The target is a DNA methyltransferase, or possibly one domain of it. The site on it combines strand residues, the loops around them and one face of a helix, and the binder is a 65-residue minibinder.

Target sequence: MRVLDLFCGGGGASMGYHQAGFEVVGVDNKIQTRYPFNFVLGDALSVGWRMIMSGRFDFVHASPPCQKYSDLQKRTGKDYPDLIGPVREMLQDSGLPYVIENVDTAPLDGVMLCGSMFDGLRVYRHRLFEPGGWKFEAPQHPKHTALVYTYDKRKHHFGRKLTEDMFVQVTGGGNAPIAEKRKAMGIDWMIHKEINESIPPAYTKYVGEEWKRQI

Starting binder: MKRAKAKIDEDKNQVFIFDLDGKLLEKYDPNTDASAYIIFNPKSGKVKSVKIYDSNGKLVSAYLF

This is the structural model for those sequences.
């Protein structure tokens, strides 16, 4: 079975589907030299649609840019494109089962996943997954009890030491070393820029396994 | 497919394809409706092959590296 990963980035979502036993092809309009699968450089709404209509894919994952709904958008006032609506319309028109994934403040109607639901992850990293043509439920959501390694604004004198039992904030401002971000996310190939914008593969492994269980 | 060399400019988001003598054969810019099917070497991250399709989904050119 083959998954099309639209807005694939560095391949975090793609790796999860691969771990669930899918063949994966990624599409992004930015070159992704570290993407670990077959990569198509192109626009998700035009090139992605042509690929959907080829009949070669069984499932679609789309993660359109999240800057429109981010804290960065709120602080800067910069006008970012809103692609969720157009992407939803395209995927509804495709007749294929899909998920649309974004930050938990995005206008999605779906299932929230948290890193605390998955053994071995050390991130909370809430993300919404809006399924189409099918439904699934999240695992039990444990309470957030771990200390989080993050930038402490009061540390202009000194910083908090990262320990192995802390959860990691994987963001541009989070300051964790790349090795700790990789361990916390279950990603061993990305650089800072890529991992800061990724989801853990464990999320899409779960999504892919849930879909396969229902067919 | 033609034998060639590829160069990726990540900052400009562009793919350059040269013949083995260093002459520019093709420059792909993703701001068009065209697409490039790119396979990377999973260990090195270097480009293994490129197929370029026009806005109608027709294969225009293909390269091995």
């Amino acid at each position: 079975m083959r998954v099309l990963d639209l807005f694939c980035g560095g391949g975090g979502a793609s790796m999860g589907y691969h771990q669930a036993g899918f063949e994966v092809v990624g599409v992004d309009n930015k070159i992704q030299t570290r993407y670990p699968f077959n990569f198509v450089l192109g626009d998700a709404l035009s090139v992605g649609w042509r690929m959907i209509m080829s009949g070669r894919f069984d499932f679609v994952h789309a993660s359109p840019p999240c800057q429109k709904y981010s804290d960065l958008q709120k602080r800067t006032g910069k006008d970012y494109p809103d692609l969720i609506g157009p992407v939803r319309e395209m995927l509804q028109d495709s007749g294929l089962p899909y998920v649309i994934e974004n930050v938990d403040t995005a206008p999605l109607d779906g299932v929230m996943l948290c890193g605390s639901m998955f053994d071995g992850l050390r991130v909370y990293r809430h993300r919404l997954f809006e399924p189409g043509g099918w439904k699934f439920e999240a695992p039990q959501h444990p309470k957030h009890t771990a200390l989080v390694y993050t930038y402490d604004k009061r540390k202009h004198h000194f910083g908090r030491k990262l320990t192995e039992d802390m959860f990691v904030q994987v963001t541009g401002g989070g300051n964790a070393p790349i090795a700790e971000k990789r361990k916390a996310m279950g990603i061993d190939w990305m650089i800072h820029k890529e991992i800061n914008e990724s989801i853990p593969p464990a999320y899409t492994k779960y999504v892919g396994e849930e879909w396969k269980r229902q067919i | 497919m033609k034998r060639a060399k590829a160069k990726i400019d990540e900052d400009k988001n562009q793919v350059f394809i040269f013949d083995l003598d260093g002459k520019l054969l093709e420059k792909y810019d993703p701001n068009t409706d065209a697409s490039a099917y790119i396979i990377f070497n999973p260990k090195s991250g270097k480009v293994k092959s490129v197929k370029i399709y026009d806005s109608n989904g027709k294969l225009v050119s293909a390269y091995l590296f």

All structures and binding effects described here come from computation, and none has been measured.

At the start, the binder's fourth strand pairs with a target strand, with backbone hydrogen bonds from A36 to target L41 and from I38 to target F39. At one end, binder I8, E10, N13 and F40 meet the target loop around I31 and T33. At the other, binder S35, D33 and S55 reach the helix carrying target V47 and R50. Each mutant is compared with the parent, meaning the best design up to that point.

The first mutant, E10R+I38K, has reduced predicted binding. In the parent, binder E10 hydrogen-bonds to target T33, while I38 pairs with target F39 and lies against target L41. The mutant cannot be placed reliably, so its contacts are unknown. Lysine may suit that hydrophobic spot poorly, but the two changes cannot be separated.

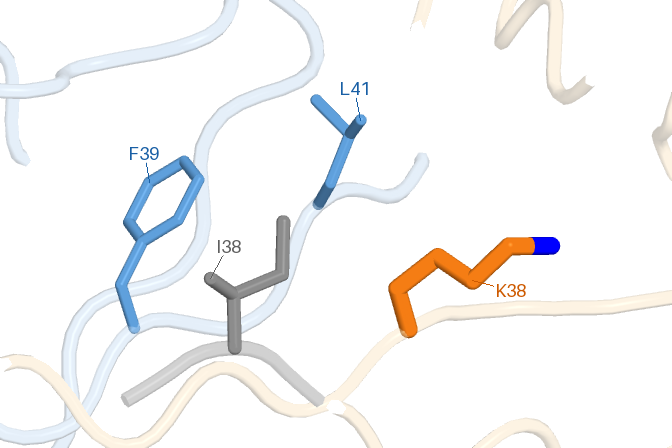
I38K near target F39 and L41, with the mutant laid onto the parent's pose, the old side chain gray, the new one orange and target residues blue. Throughout, dashed lines are the polar contacts of just the one model drawn; the text counts only contacts that most of the models share.

With I8S+D33E, predicted binding is essentially unchanged. Serine on the first strand only grazes target I31, which isoleucine rested against, and loop residue E33 does not keep the backbone hydrogen bond that D33 made to target R50. Binder F40 picks up contact with target I31, which may offset these losses. The parent stays.

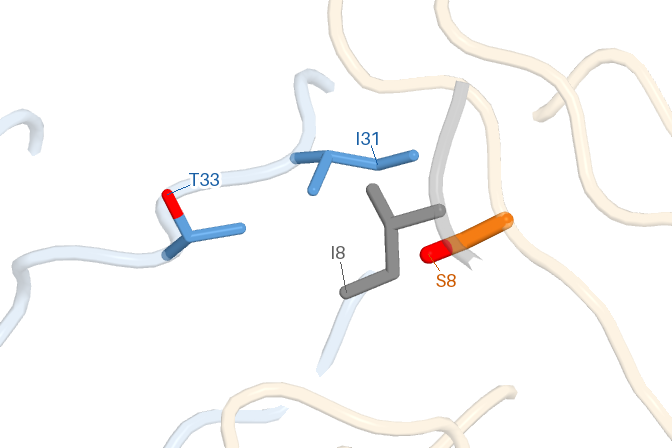
I8S shown with target I31 and T33.

I39R improves predicted binding and becomes the parent. Isoleucine at this fourth-strand position hardly reaches target N38, whereas arginine lies against it and forms a hydrogen bond. A long side chain with a polar tip plausibly suits an exposed amide better than a short hydrocarbon does.

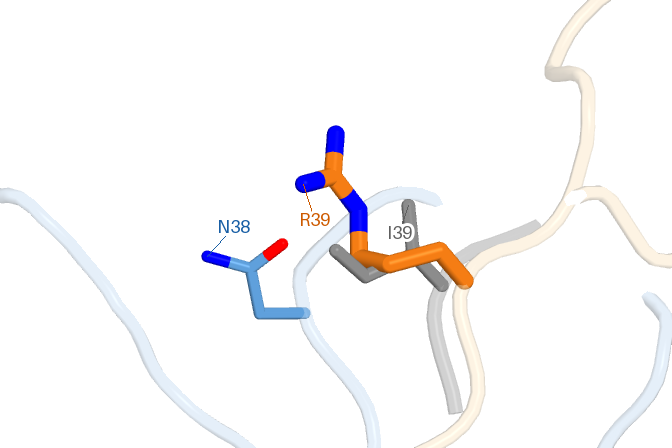
I39R beside target N38.

N13I is far inferior by the score. The second-strand asparagine hydrogen-bonds to the backbone of target N29 and I31 and touches target K30. Isoleucine cannot make those side-chain bonds and sits against target L41 instead. Binder E10 also loses its contact with target T33 and its salt bridge to target R34, although F40 gains target I31. The amide probably helps hold this end of the binder on the loop.

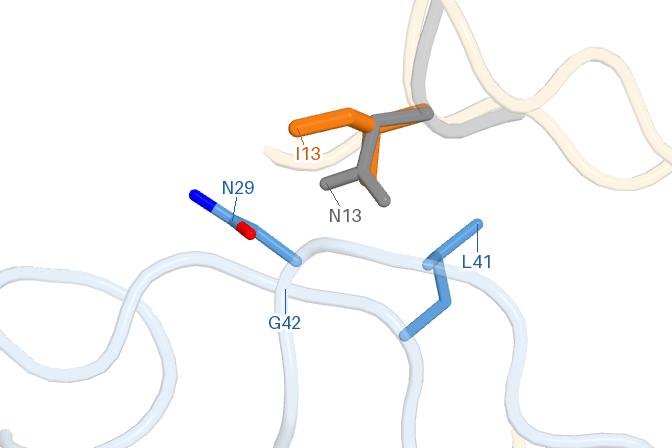
N13I with target N29, L41 and G42, the parent laid onto the mutant's pose.

Predicted binding is reduced by D54S. Both aspartate and serine in this binder loop only brush target R50, so direct contacts do not explain the result. Lost charge attraction or a less stable loop is possible.

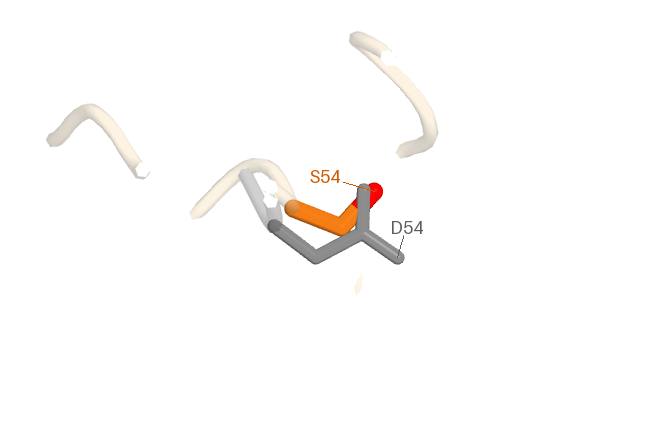
D54S, with no target residue close enough to draw.

For S35I, predicted binding is improved, and the change is carried forward. Serine on the fourth strand touched target V47, while isoleucine settles against target V40 and M51. Binder Y37 gains target V25 and M51, and R39 adds a hydrogen bond to the backbone of target P36. Better coverage of the hydrophobic patch between strand and helix seems to outweigh the losses, which are E10's contacts with target T33 and R34 and Y28's packing against target L41.

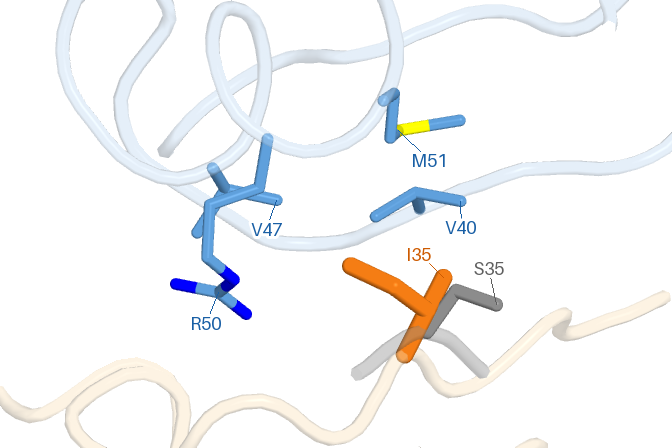
S35I among target V40, V47, R50 and M51, the parent laid onto the mutant's pose.

I35Y+Y37K greatly reduces predicted binding. Binder Y37 spanned target V25, N38, V40 and M51, but lysine retains only V40, and tyrosine at 35 trades target M51 for V47. Binder R39 loses target P36 and F37, and F40 loses target I31, though several contacts form at target L41. The hydrophobic patch is probably less well covered, but this mutant cannot divide the effect between its changes.

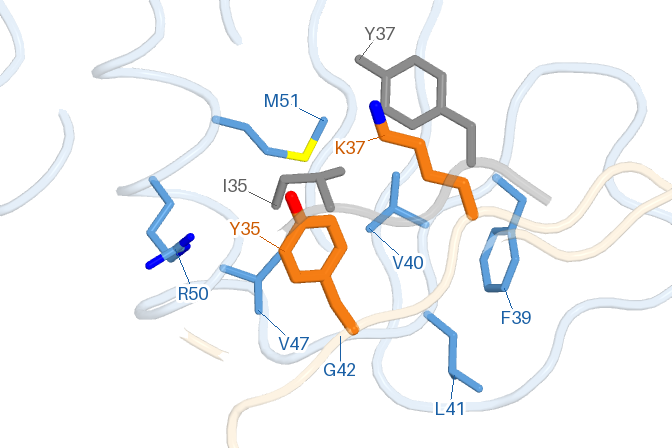
I35Y+Y37K with target F39, V40, L41, G42, V47, R50 and M51.

P30K+S55F, a pair of loop changes, is superior by the score and takes over as parent. Binder S55 had no consistent target contact, while phenylalanine lies against target R50, a common pairing for an aromatic ring. Proline at 30 skimmed target L41, V47 and R50, and lysine makes similarly light contact with target N29, L41, G42 and V47. Binder N13 loses its bond to target N29, and I38 its packing against target F39. The gain belongs to the pair.

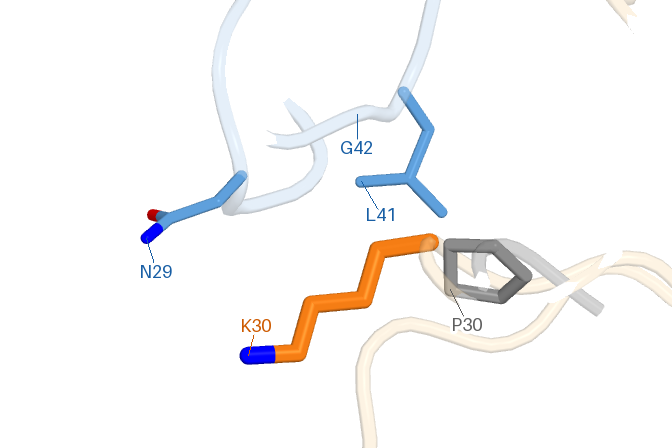
P30K near target N29, L41 and G42, the parent laid onto the mutant's pose.

Reverting one of them with K30P reduces predicted binding, so lysine contributes when F55 is present. The backbone of P30 hydrogen-bonds to target R50, but binder N13 loses target K30 and I31 to E10, and binder P42 leaves target P36. The rigid proline may favor a seating that displaces N13.

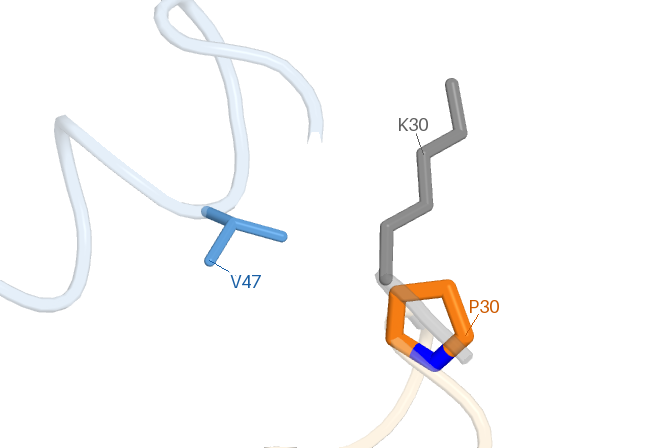
K30P near target V47, the parent laid onto the mutant's pose.

Y28L gives improved predicted binding and is kept. The third-strand tyrosine lay against target L41 and hydrogen-bonded to its backbone, while leucine scarcely reaches it. However, binder K30 now rests on target N29 and makes a backbone-to-backbone hydrogen bond with target D43, and binder D33 forms a salt bridge with target R50. Binder I35, Y37 and P42 lose target V40, M51 and P36, respectively. The smaller side chain may let the neighboring loop settle more favorably.

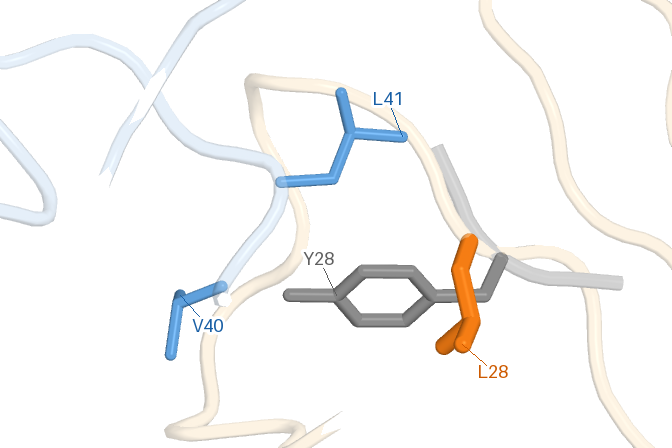
Y28L beside target V40 and L41.

V15S is inferior by the score. The second-strand valine makes hydrophobic contact with target I31, whereas serine only brushes target L41. Binder N13 again yields target K30 and I31 to E10, and binder K30 loses target N29. Valine likely helps position this part of the interface, and its branched side chain also suits a strand.

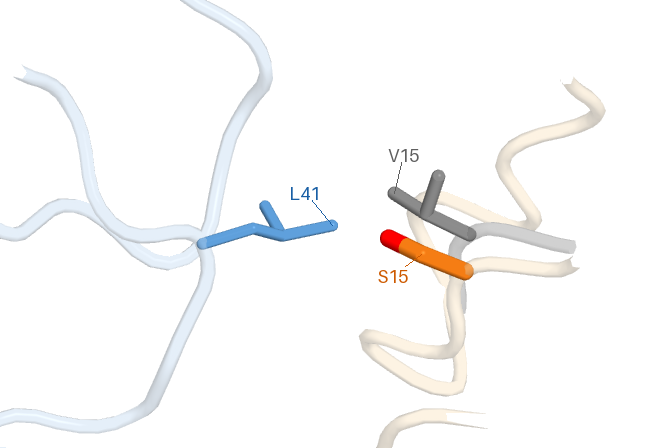
V15S near target L41, the parent laid onto the mutant's pose.

N41S leaves predicted binding about the same. The fourth-strand asparagine only grazes target T33 and serine makes no lasting contact, so little appears to be at stake. The parent is retained.

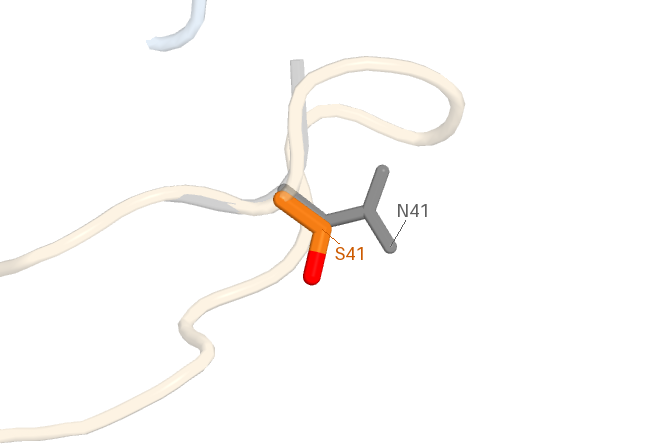
N41S, with no target residue near enough to show.

K30R is level with the parent by the score and is not adopted. Arginine keeps lysine's contacts with target N29 and G42, although the backbone bond to target D43 disappears, as does the one from binder N56 to target R56. Either long, basic side chain seems acceptable here.

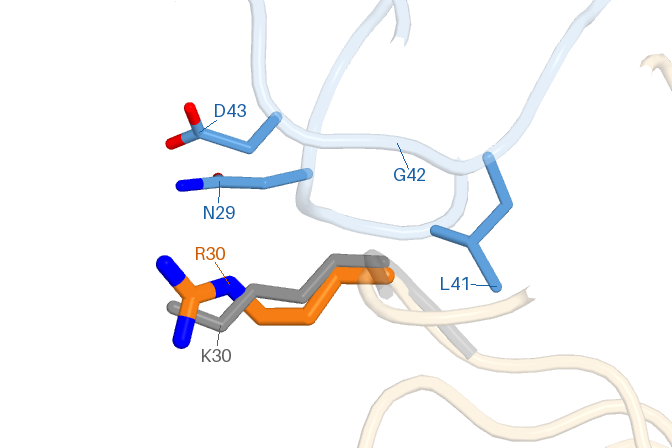
K30R with target N29, L41, G42 and D43.

On its own, I35Y reduces predicted binding. Isoleucine sits against target M51, but tyrosine makes only glancing contact with target R50 and S54, and binder F55 comes off target R50. The ring is probably too bulky for this spot. It may also have contributed to the drop with I35Y+Y37K, though that mutant had a different parent.

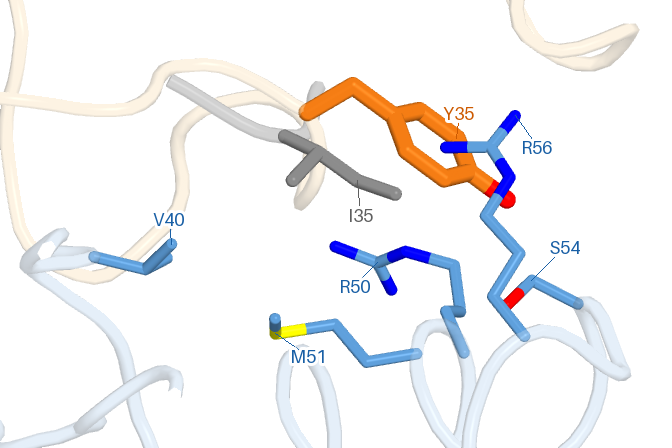
I35Y among target V40, R50, M51, S54 and R56.

Predicted binding is effectively unchanged by E10V. In this parent the loop glutamate hardly touches target T33, and valine has no stable contact, so the position appears to have become peripheral. The parent stays.

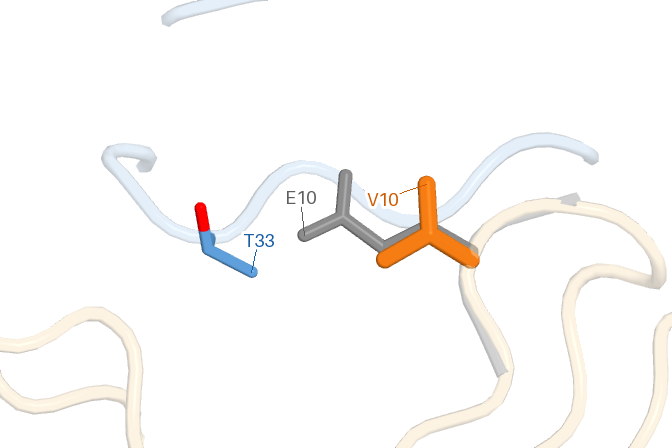
E10V near target T33.

The best design overall carries Y28L+P30K+S35I+I39R+S55F. It is far superior to the start by the score, and its interface is predicted with confidence.

Final binder: MKRAKAKIDEDKNQVFIFDLDGKLLEKLDKNTDAIAYIRFNPKSGKVKSVKIYDFNGKLVSAYLF

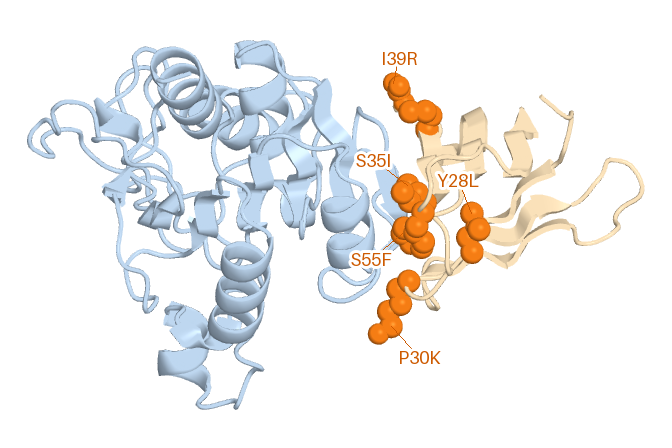
The final complex, with the target pale blue, the binder pale orange and side chains that differ from the start as orange spheres.

Against this target, the predictions favor an interface built on the binder's fourth strand. I38 pairs with the backbone of target F39, a branched aliphatic residue at 35 meets target M51, and aromatic Y37 covers target V25, N38 and V40. Long, polar R39 reaches target F37 and N38, while F40 spans target I31, Q32, T33 and F39. At the target's I31 loop, the predictions favor a hydrogen-bonding amide at binder 13 and a small hydrophobe at 15, with I8 also in contact.

Elsewhere on the binder, they favor leucine over tyrosine at 28, lysine or arginine at 30, and aspartate over serine at 54. D33 and F55 both engage target R50, although neither was changed alone. Positions 10 and 41 tolerate valine and serine, respectively. The predictions argue against isoleucine at 13, serine at 15, proline at 30 and tyrosine at 35. Lysine at 37 or 38 also looks unfavorable, but each was tried only alongside another change.